# Designing a minibinder against PilZ

Target, pilus assembly protein PilZ from Sphingomonadaceae (possibly one domain): MDGQARSQGLGTRTVDPAEQRRATRELVDFDTRTTSHEGFSEVRVVNISPLGLMARTDADMSRGDRLIFELPHVRTVHAIVRWVEHGRIGTEFLRPIGDEDYRLMLAFMPRRQRDW

Starting binder, 93 residues: NEVNKAPIAKAIYIAKTEGDVDKGFDIIKEHAKELGGTEQEVHFFKFLFFGYILGELSDEELDKYIKAKKEKYPNHSELFEALKKALKERFKQ

A model of the two together, with the target as the first chain:
């Protein structure tokens, strides 16, 4: 009989600060290039987190499309379109950007004032 | 006419052995004129290179994308086929 106690108890778990930072989106105003199977187009990144970005684009895109983005410091980031809405796309990065790389990348991105 | 595949093979080797896909692709970008690449073609190659090397594009999807490009731009068919063949043969080894 395996008598291991694997539970960490029934107490609450606090959110790991790193996970919280990865979920928080920063408001940015960064023009860059995205590339898909159709070619490249210019996009305006309007918010970003370690997990993904939202951009404005005139390009015709669909949920599930694969993109690469040119971003400061990290160079090329691979993403998947998760939603499309009136000239905007929401994307999820294939692999989250690590904490240090994310911080260094943000240092090169113009920030936008909060839109309340 | 045979496309010089050496830069493509070197890019794949670097991407696989060093784990740095951007460094690998820099080789292709550096030789874009030798590969016959316009800016649009270089970006298309970047999309395929990253997608396939990172496991996001299947062999079938790679075939589909390249077939569509060859139909739209037949004057560059040999370049597109050379990229496809190099990716499949060398990455899977």
């Amino acid at each position: 009989m395996d008598g291991q106690a694997r539970s960490q108890g029934l107490g609450t778990r606090t959110v790991d600060p790193a996970e919280q930072r990865r979920a928080t989106r920063e408001l940015v105003d960064f023009d860059t290039r995205t590339t898909s199977h159709e070619g490249f187009s210019e996009v305006r990144v309007v918010n970003i987190s370690p997990l993904g970005l939202m951009a404005r684009t005139d390009a015709d895109m669909s949920r599930g499309d694969r993109l690469i983005f040119e971003l400061p410091h990290v160079r090329t980031v691979h993403a998947i379109v998760r939603w499309v809405e009136h000239g905007r796309i929401g994307t999820e990065f294939l692999r989250p950007i690590g904490d240090e790389d994310y911080r260094l990348m943000l240092a090169f991105m113009p920030r936008r004032q909060r839109d309340w | 006419n045979e496309v010089n595949k050496a830069p493509i093979a070197k890019a794949i080797y670097i991407a696989k052995t060093e784990g740095d896909v951007d460094k690998g692709f820099d080789i292709i970008k550096e030789h874009a004129k030798e590969l016959g690449g316009t800016e649009q073609e270089v970006h298309f190659f970047k999309f395929l290179f990253f997608g396939y090397i990172l496991g996001e594009l299947s062999d079938e999807e790679l075939d589909k994308y390249i077939k569509a490009k060859k139909e739209k731009y037949p004057n560059h068919s040999e370049l597109f086929e050379a990229l496809k063949k190099a990716l499949k043969e060398r990455f899977k080894q």

Helix 3 of the binder lies across the target's strands, with Phe47 against PilZ Thr35, Ser36, His37 and Arg66. On either side, helix 2 meets PilZ Arg75 and Thr76, and helix 4 meets PilZ His37 and Arg66.

All structures and binding changes here are computed, not measured. Each round alters the incumbent, the best design so far, and residues are the binder's unless assigned to the target.

## Helix 3 and its flanking helices

Round 1: What does Ile53Val + Lys69Leu do?

Result: Predicted binding is reduced. Position 53 in helix 3 stays out of the interface, while position 69 in helix 4 stops grazing target His37 and Glu38. Elsewhere, Phe44 gains packing, but Glu39 leaves target Phe40 and His43 loses its hydrogen bond to target Thr35. No single cause stands out.

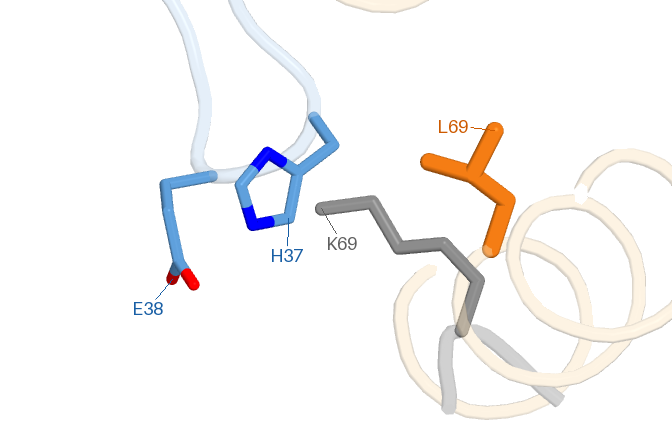
Lys69Leu beside target His37 and Glu38, with the old side chain gray, the new one orange and target residues blue. Dashes in these pictures mark polar contacts in a single prediction; the text goes by what most predictions agree on, which may be fewer bonds.

Round 2: How does Phe44Ala + Phe50Gln + Tyr65Arg fare?

Result: Computed binding goes down sharply, leaving no reliable complex. Phe44 and Tyr65 rest against target His37 in the incumbent, and Phe50 against target Thr76. Any of these lost rings could matter.

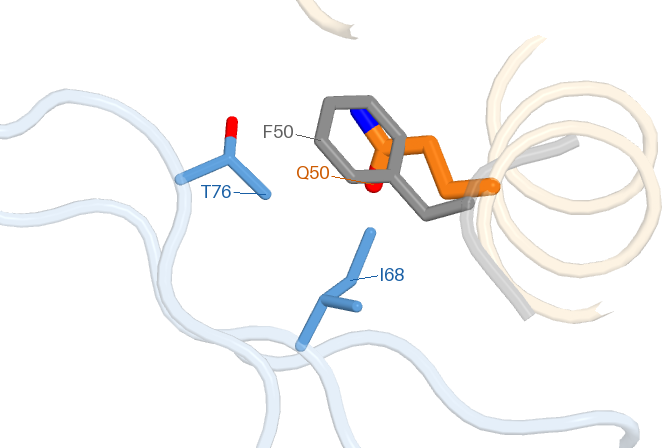
Phe50Gln overlaid on the incumbent's pose, near target Ile68 and Thr76.

Round 3: What about Lys5Leu + Lys46Pro + Lys69Ile?

Result: Predicted binding is greatly reduced, and the binder's placement becomes uncertain. Of the replaced lysines, only Lys46 is firmly engaged, forming a salt bridge with target Glu70 and a hydrogen bond to target Thr76. Proline can do neither and may distort helix 3.

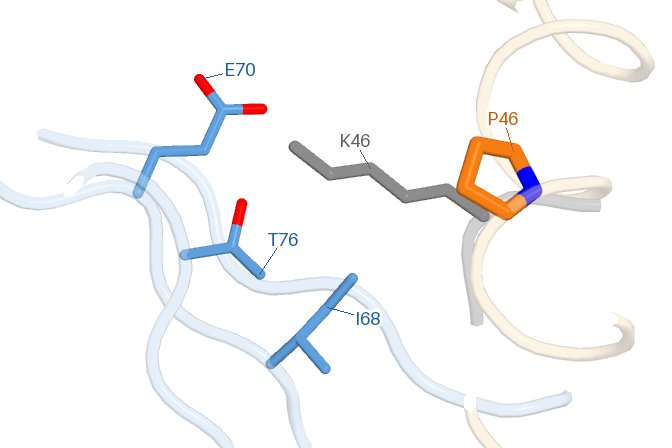
Lys46Pro overlaid on the incumbent's pose, with target Ile68, Glu70 and Thr76.

Round 4: What follows from Asp22His + Gly51Ser?

Result: Computed binding drops steeply, with no dependable pose. Asp22 in helix 2 hydrogen-bonds to target Thr76 and lies against target Arg75, whose positive charge may suit aspartate better than histidine. Serine's effect near target His78 cannot be separated out.

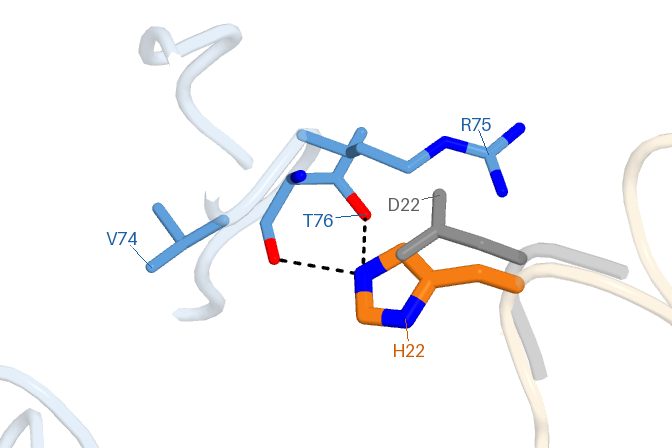
Asp22His with target Val74, Arg75 and Thr76.

Round 5: How does Glu61Val + Tyr65Arg, both in helix 4, compare?

Result: Predicted binding is much reduced, and docking is uncertain. Valine cannot keep Glu61's salt bridge to target Arg66, and the new arginine may repel that same residue.

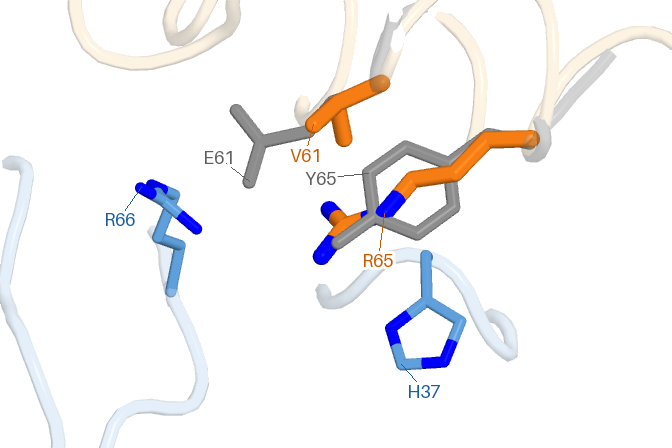
Glu61Val + Tyr65Arg on the earlier pose, beside target His37 and Arg66.

Round 6: What happens with Gln40Ser + Glu56Lys?

Result: Computed binding goes far down, and no clear complex emerges. Serine may be too short to reach target Phe40 as Gln40 does. Glu56, in the loop after helix 3, has a backbone hydrogen bond with target Arg66, so lysine there probably brings like charges together.

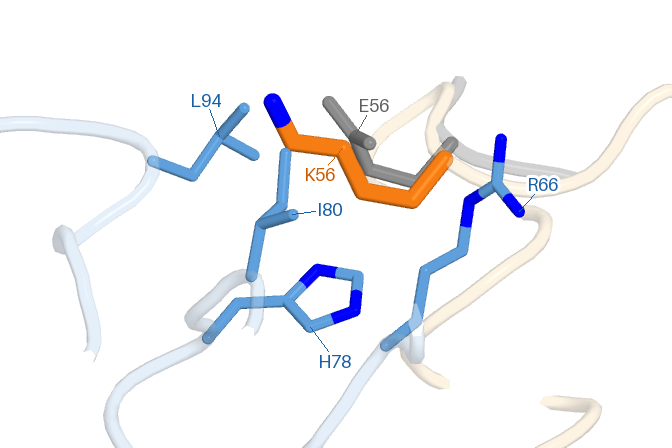
Glu56Lys on the earlier pose, among target Arg66, His78, Ile80 and Leu94.

Round 7: And Phe25Trp + Gly51Thr + Tyr65Arg?

Result: Predicted binding is strongly reduced, with no trustworthy placement. Phe25 in helix 2 makes no lasting target contact, and Gly51 only brushes target His78. Tyr65Arg, shared with rounds 2 and 5, is the likeliest cause.

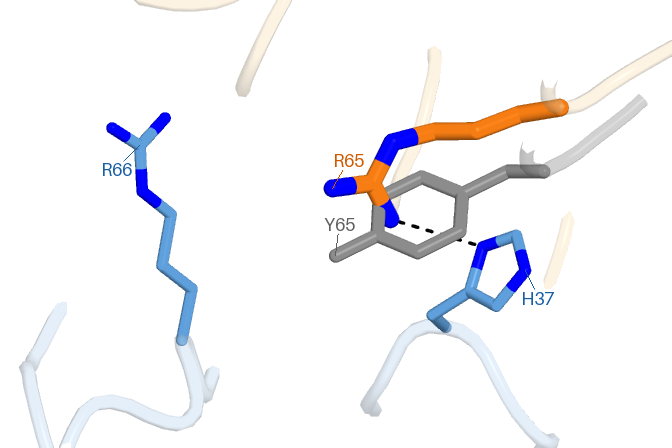
Tyr65Arg near target His37 and Arg66.

## Around target His78 and Thr76

Round 8: What does Phe44Ala + Phe50Gln + Gly51Thr do in helix 3?

Result: Predicted binding is improved, and this becomes the incumbent. Gln50 trades the ring's packing against target Thr76 for a hydrogen bond to target His78, plausibly a better match for these polar residues. Ala44 gives up contact with target His37, and Thr51 just grazes target Ile68 and His78.

No substitution earns sole credit. Round 2 differs only in having Tyr65Arg instead of Gly51Thr, which adds suspicion against that arginine, although threonine may also help.

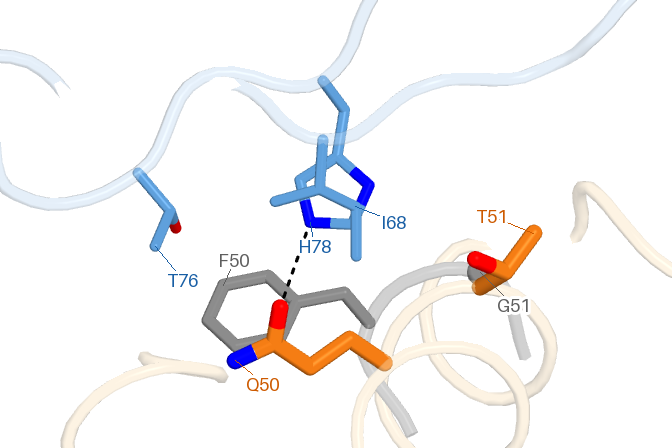
Phe50Gln + Gly51Thr with target Ile68, Thr76 and His78.

Round 9: How does Val21Lys + Glu39His + Glu56Gly fare?

Result: Computed binding falls heavily, leaving the pose unresolved. The substitutions remove the acid that pairs with target Arg33 and the loop side chain resting on target Leu94, and put lysine near target His78. A more positive binder may suit this arginine-rich site poorly.

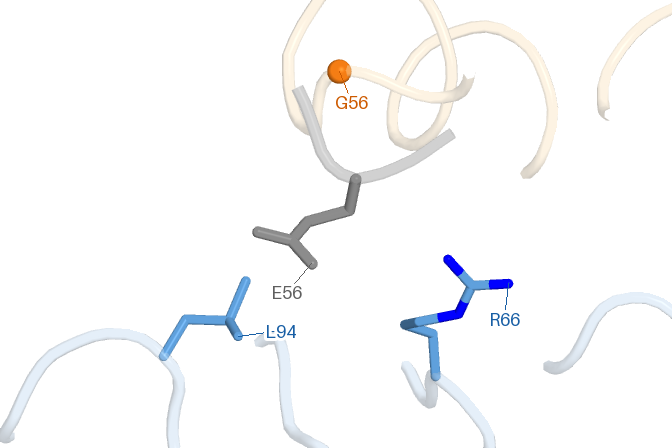
Glu56Gly overlaid on the incumbent's pose, near target Arg66 and Leu94.

Round 10: What comes of Gln50Ala + Leu62Ile + Lys69Leu?

Result: Predicted binding is greatly reduced. Ala50 touches target Ile68 but loses the hydrogen bond to target His78. Leu69 loses the one Lys69 now makes to the backbone of target His37, while position 62 stays outside the interface. Gln40 and His43 also shed hydrogen bonds, so lost polar contacts may explain the drop.

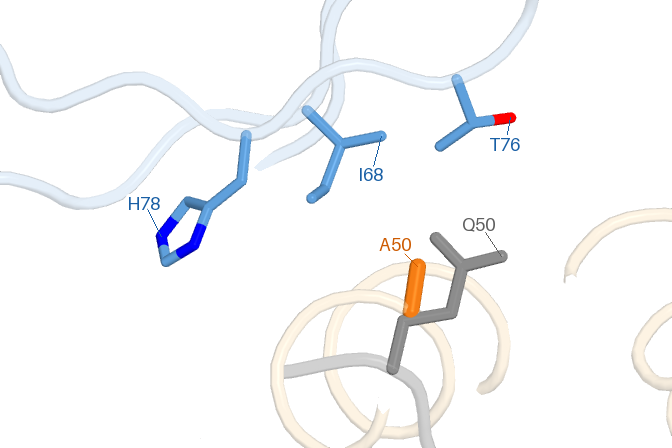
Gln50Ala with target Ile68, Thr76 and His78.

Round 11: What about Glu39Gln + Gln50Ser + Leu57Ala?

Result: Computed binding goes down sharply, although Ser50 still hydrogen-bonds to target His78. Neutral Gln39 forfeits the salt bridge to target Arg33, Ala57 in the loop no longer brushes target Arg66, and Gln40 loses its bond to the backbone of target Phe40. Keeping the contact at position 50 is apparently not enough.

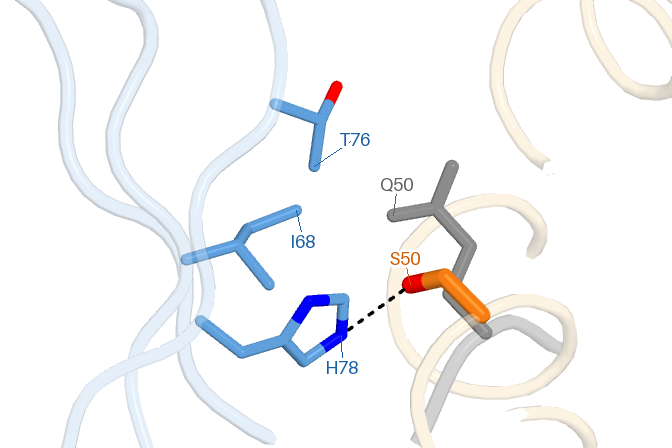
Gln50Ser with target Ile68, Thr76 and His78.

Round 12: How does Asp26Glu + Leu54Gln + Tyr65His compare?

Result: Predicted binding is much reduced, with no reliable docking. In the incumbent, Asp26 pairs with target Arg75, Leu54 lies against target His78 and Tyr65 against target His37. A longer acid or more polar packing groups could each spoil the fit.

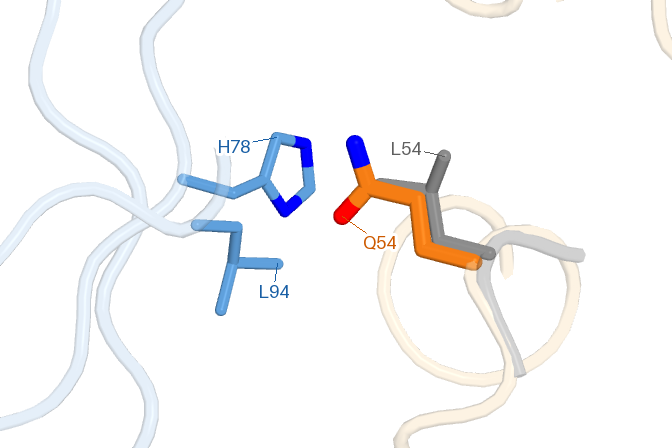
Leu54Gln on the earlier pose, beside target His78 and Leu94.

Round 13: What happens with Asp22Gln + Glu61Asp?

Result: Computed binding drops steeply, and the placement is doubtful. Glutamine removes a negative charge beside target Arg75. Aspartate at 61 keeps its charge but may fall short of target Arg66.

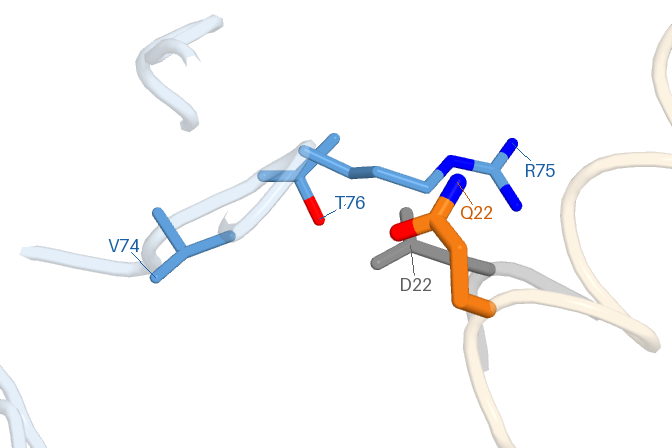
Asp22Gln on the earlier pose, with target Val74, Arg75 and Thr76.

## Helix 4 and the target's His37 loop

Round 14: What follows from Asn4Asp + Lys69Leu?

Result: Computed binding goes up, and both substitutions are carried forward. Position 4, in the N-terminal loop, has no lasting target contact before or after. Leu69 loses lysine's hydrogen bond to target His37 and only skims that loop, while His43 gains packing against target Gly39 and loses its bond to target Thr35.

These contacts do not explain the gain. Lys69Leu also appears in rounds 1 and 10, so leucine is not a dependable benefit in itself.

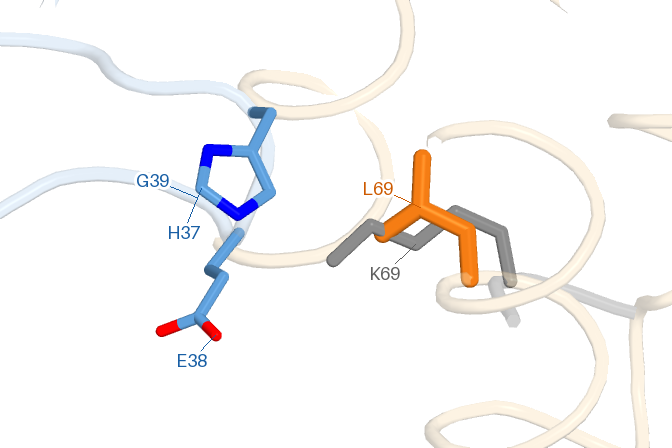
Lys69Leu beside target His37, Glu38 and Gly39.

Round 15: What does His31Tyr + Phe49Leu + Tyr65Arg do?

Result: Predicted binding is strongly reduced, leaving no clear complex. Of the replaced residues, only Tyr65 steadily touches the target, though the others could affect how helices 2 and 3 fold.

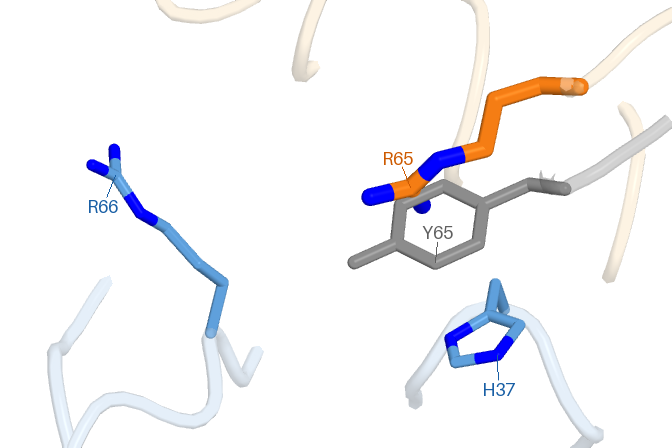
Tyr65Arg with target His37 and Arg66.

Round 16: And Asn1Ser + Tyr65Arg?

Result: Computed binding goes far down, with docking uncertain. Asn1 sits at the chain's tip with no steady target contact, making this the clearest evidence against Arg65. Target His37 seems to favor tyrosine's ring over a flexible positive side chain.

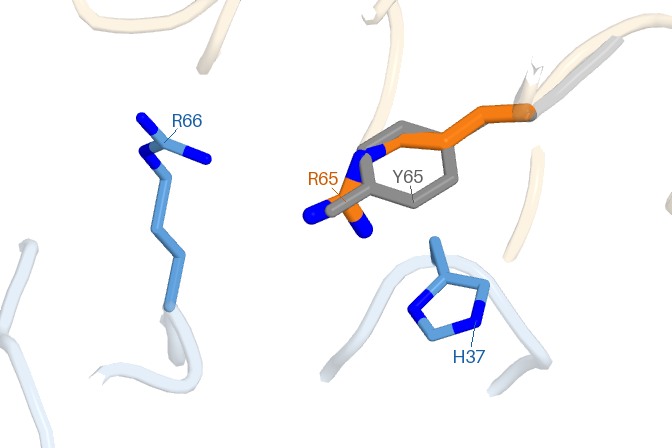
Tyr65Arg overlaid on the incumbent's pose, near target His37 and Arg66.

Round 17: How does Thr17Lys + Thr38Ser + Tyr65Arg fare?

Result: Predicted binding is greatly reduced, with no dependable pose. Neither Thr17 in helix 1 nor Thr38 in a loop engages the target, which again points to Tyr65Arg.

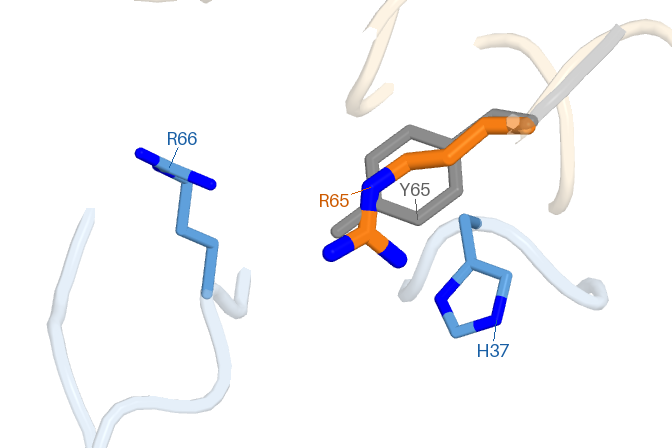
Tyr65Arg on the earlier pose, beside target His37 and Arg66.

## Helix 3 beside target Phe40

Round 18: What comes of Gln40Leu + His43Phe + Leu69Gln?

Result: Computed binding falls heavily, and the pose is unresolved. In the incumbent, Gln40 hydrogen-bonds to the backbone of target Phe40, and His43 to target Glu70. Nonpolar side chains cannot do this, which probably matters more than the change at peripheral position 69.

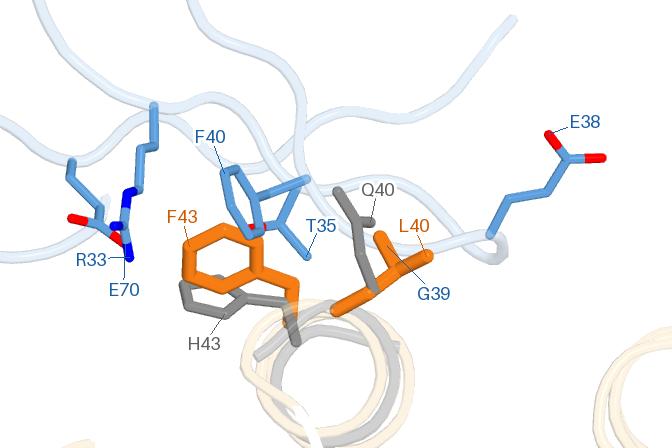
Gln40Leu + His43Phe on the earlier pose, with target residues including Thr35, Phe40 and Glu70.

Round 19: What about Gln40Tyr + Glu61Lys?

Result: Predicted binding is much reduced, without a reliable placement. Bulky tyrosine may crowd target Phe40, while lysine replaces the acid paired with target Arg66 and probably repels it.

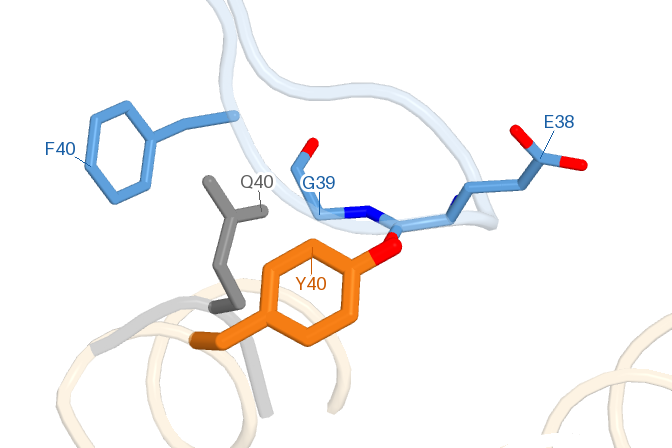
Gln40Tyr on the earlier pose, near target Glu38, Gly39 and Phe40.

## The whole interface

The best design comes from round 14 and carries Asn4Asp + Phe44Ala + Phe50Gln + Gly51Thr + Lys69Leu. Its predicted binding is greatly improved over the start, and its interface is modelled with confidence.

Final sequence: NEVDKAPIAKAIYIAKTEGDVDKGFDIIKEHAKELGGTEQEVHAFKFLFQTYILGELSDEELDKYIKALKEKYPNHSELFEALKKALKERFKQ

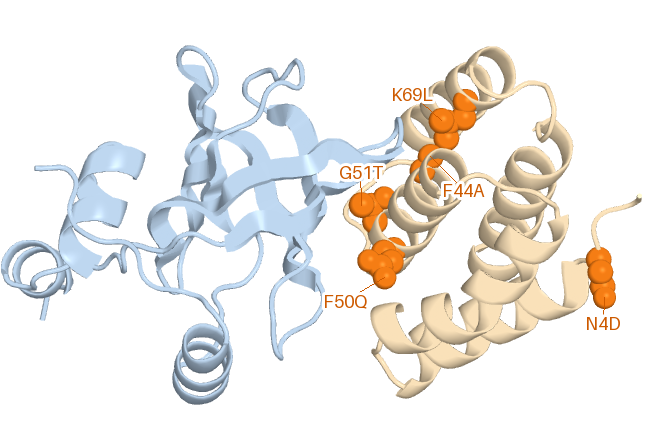
The final complex, with the target pale blue, the binder pale orange and side chains that differ from the start as orange spheres.

The predictions favor acids facing the target's arginines: Asp22 and Asp26 by Arg75, Glu39 by Arg33, Glu56 by Arg95 and Glu61 by Arg66. Conversely, Lys46 and Lys72 pair with target Glu70 and Glu38.

Along helix 3, they favor hydrogen-bonding side chains at Gln40, His43 and Gln50, around the packing of Phe47, which is never varied. Leu54 supplies a nonpolar surface for target His78, and Tyr65 an aromatic ring for target His37.

Because substitutions always come in groups, these preferences are inferences. The best supported is to avoid arginine at 65. The predictions also disfavor proline within helix 3, nonpolar replacements for its hydrogen-bonding residues, and removing, reversing or resizing the interface acids.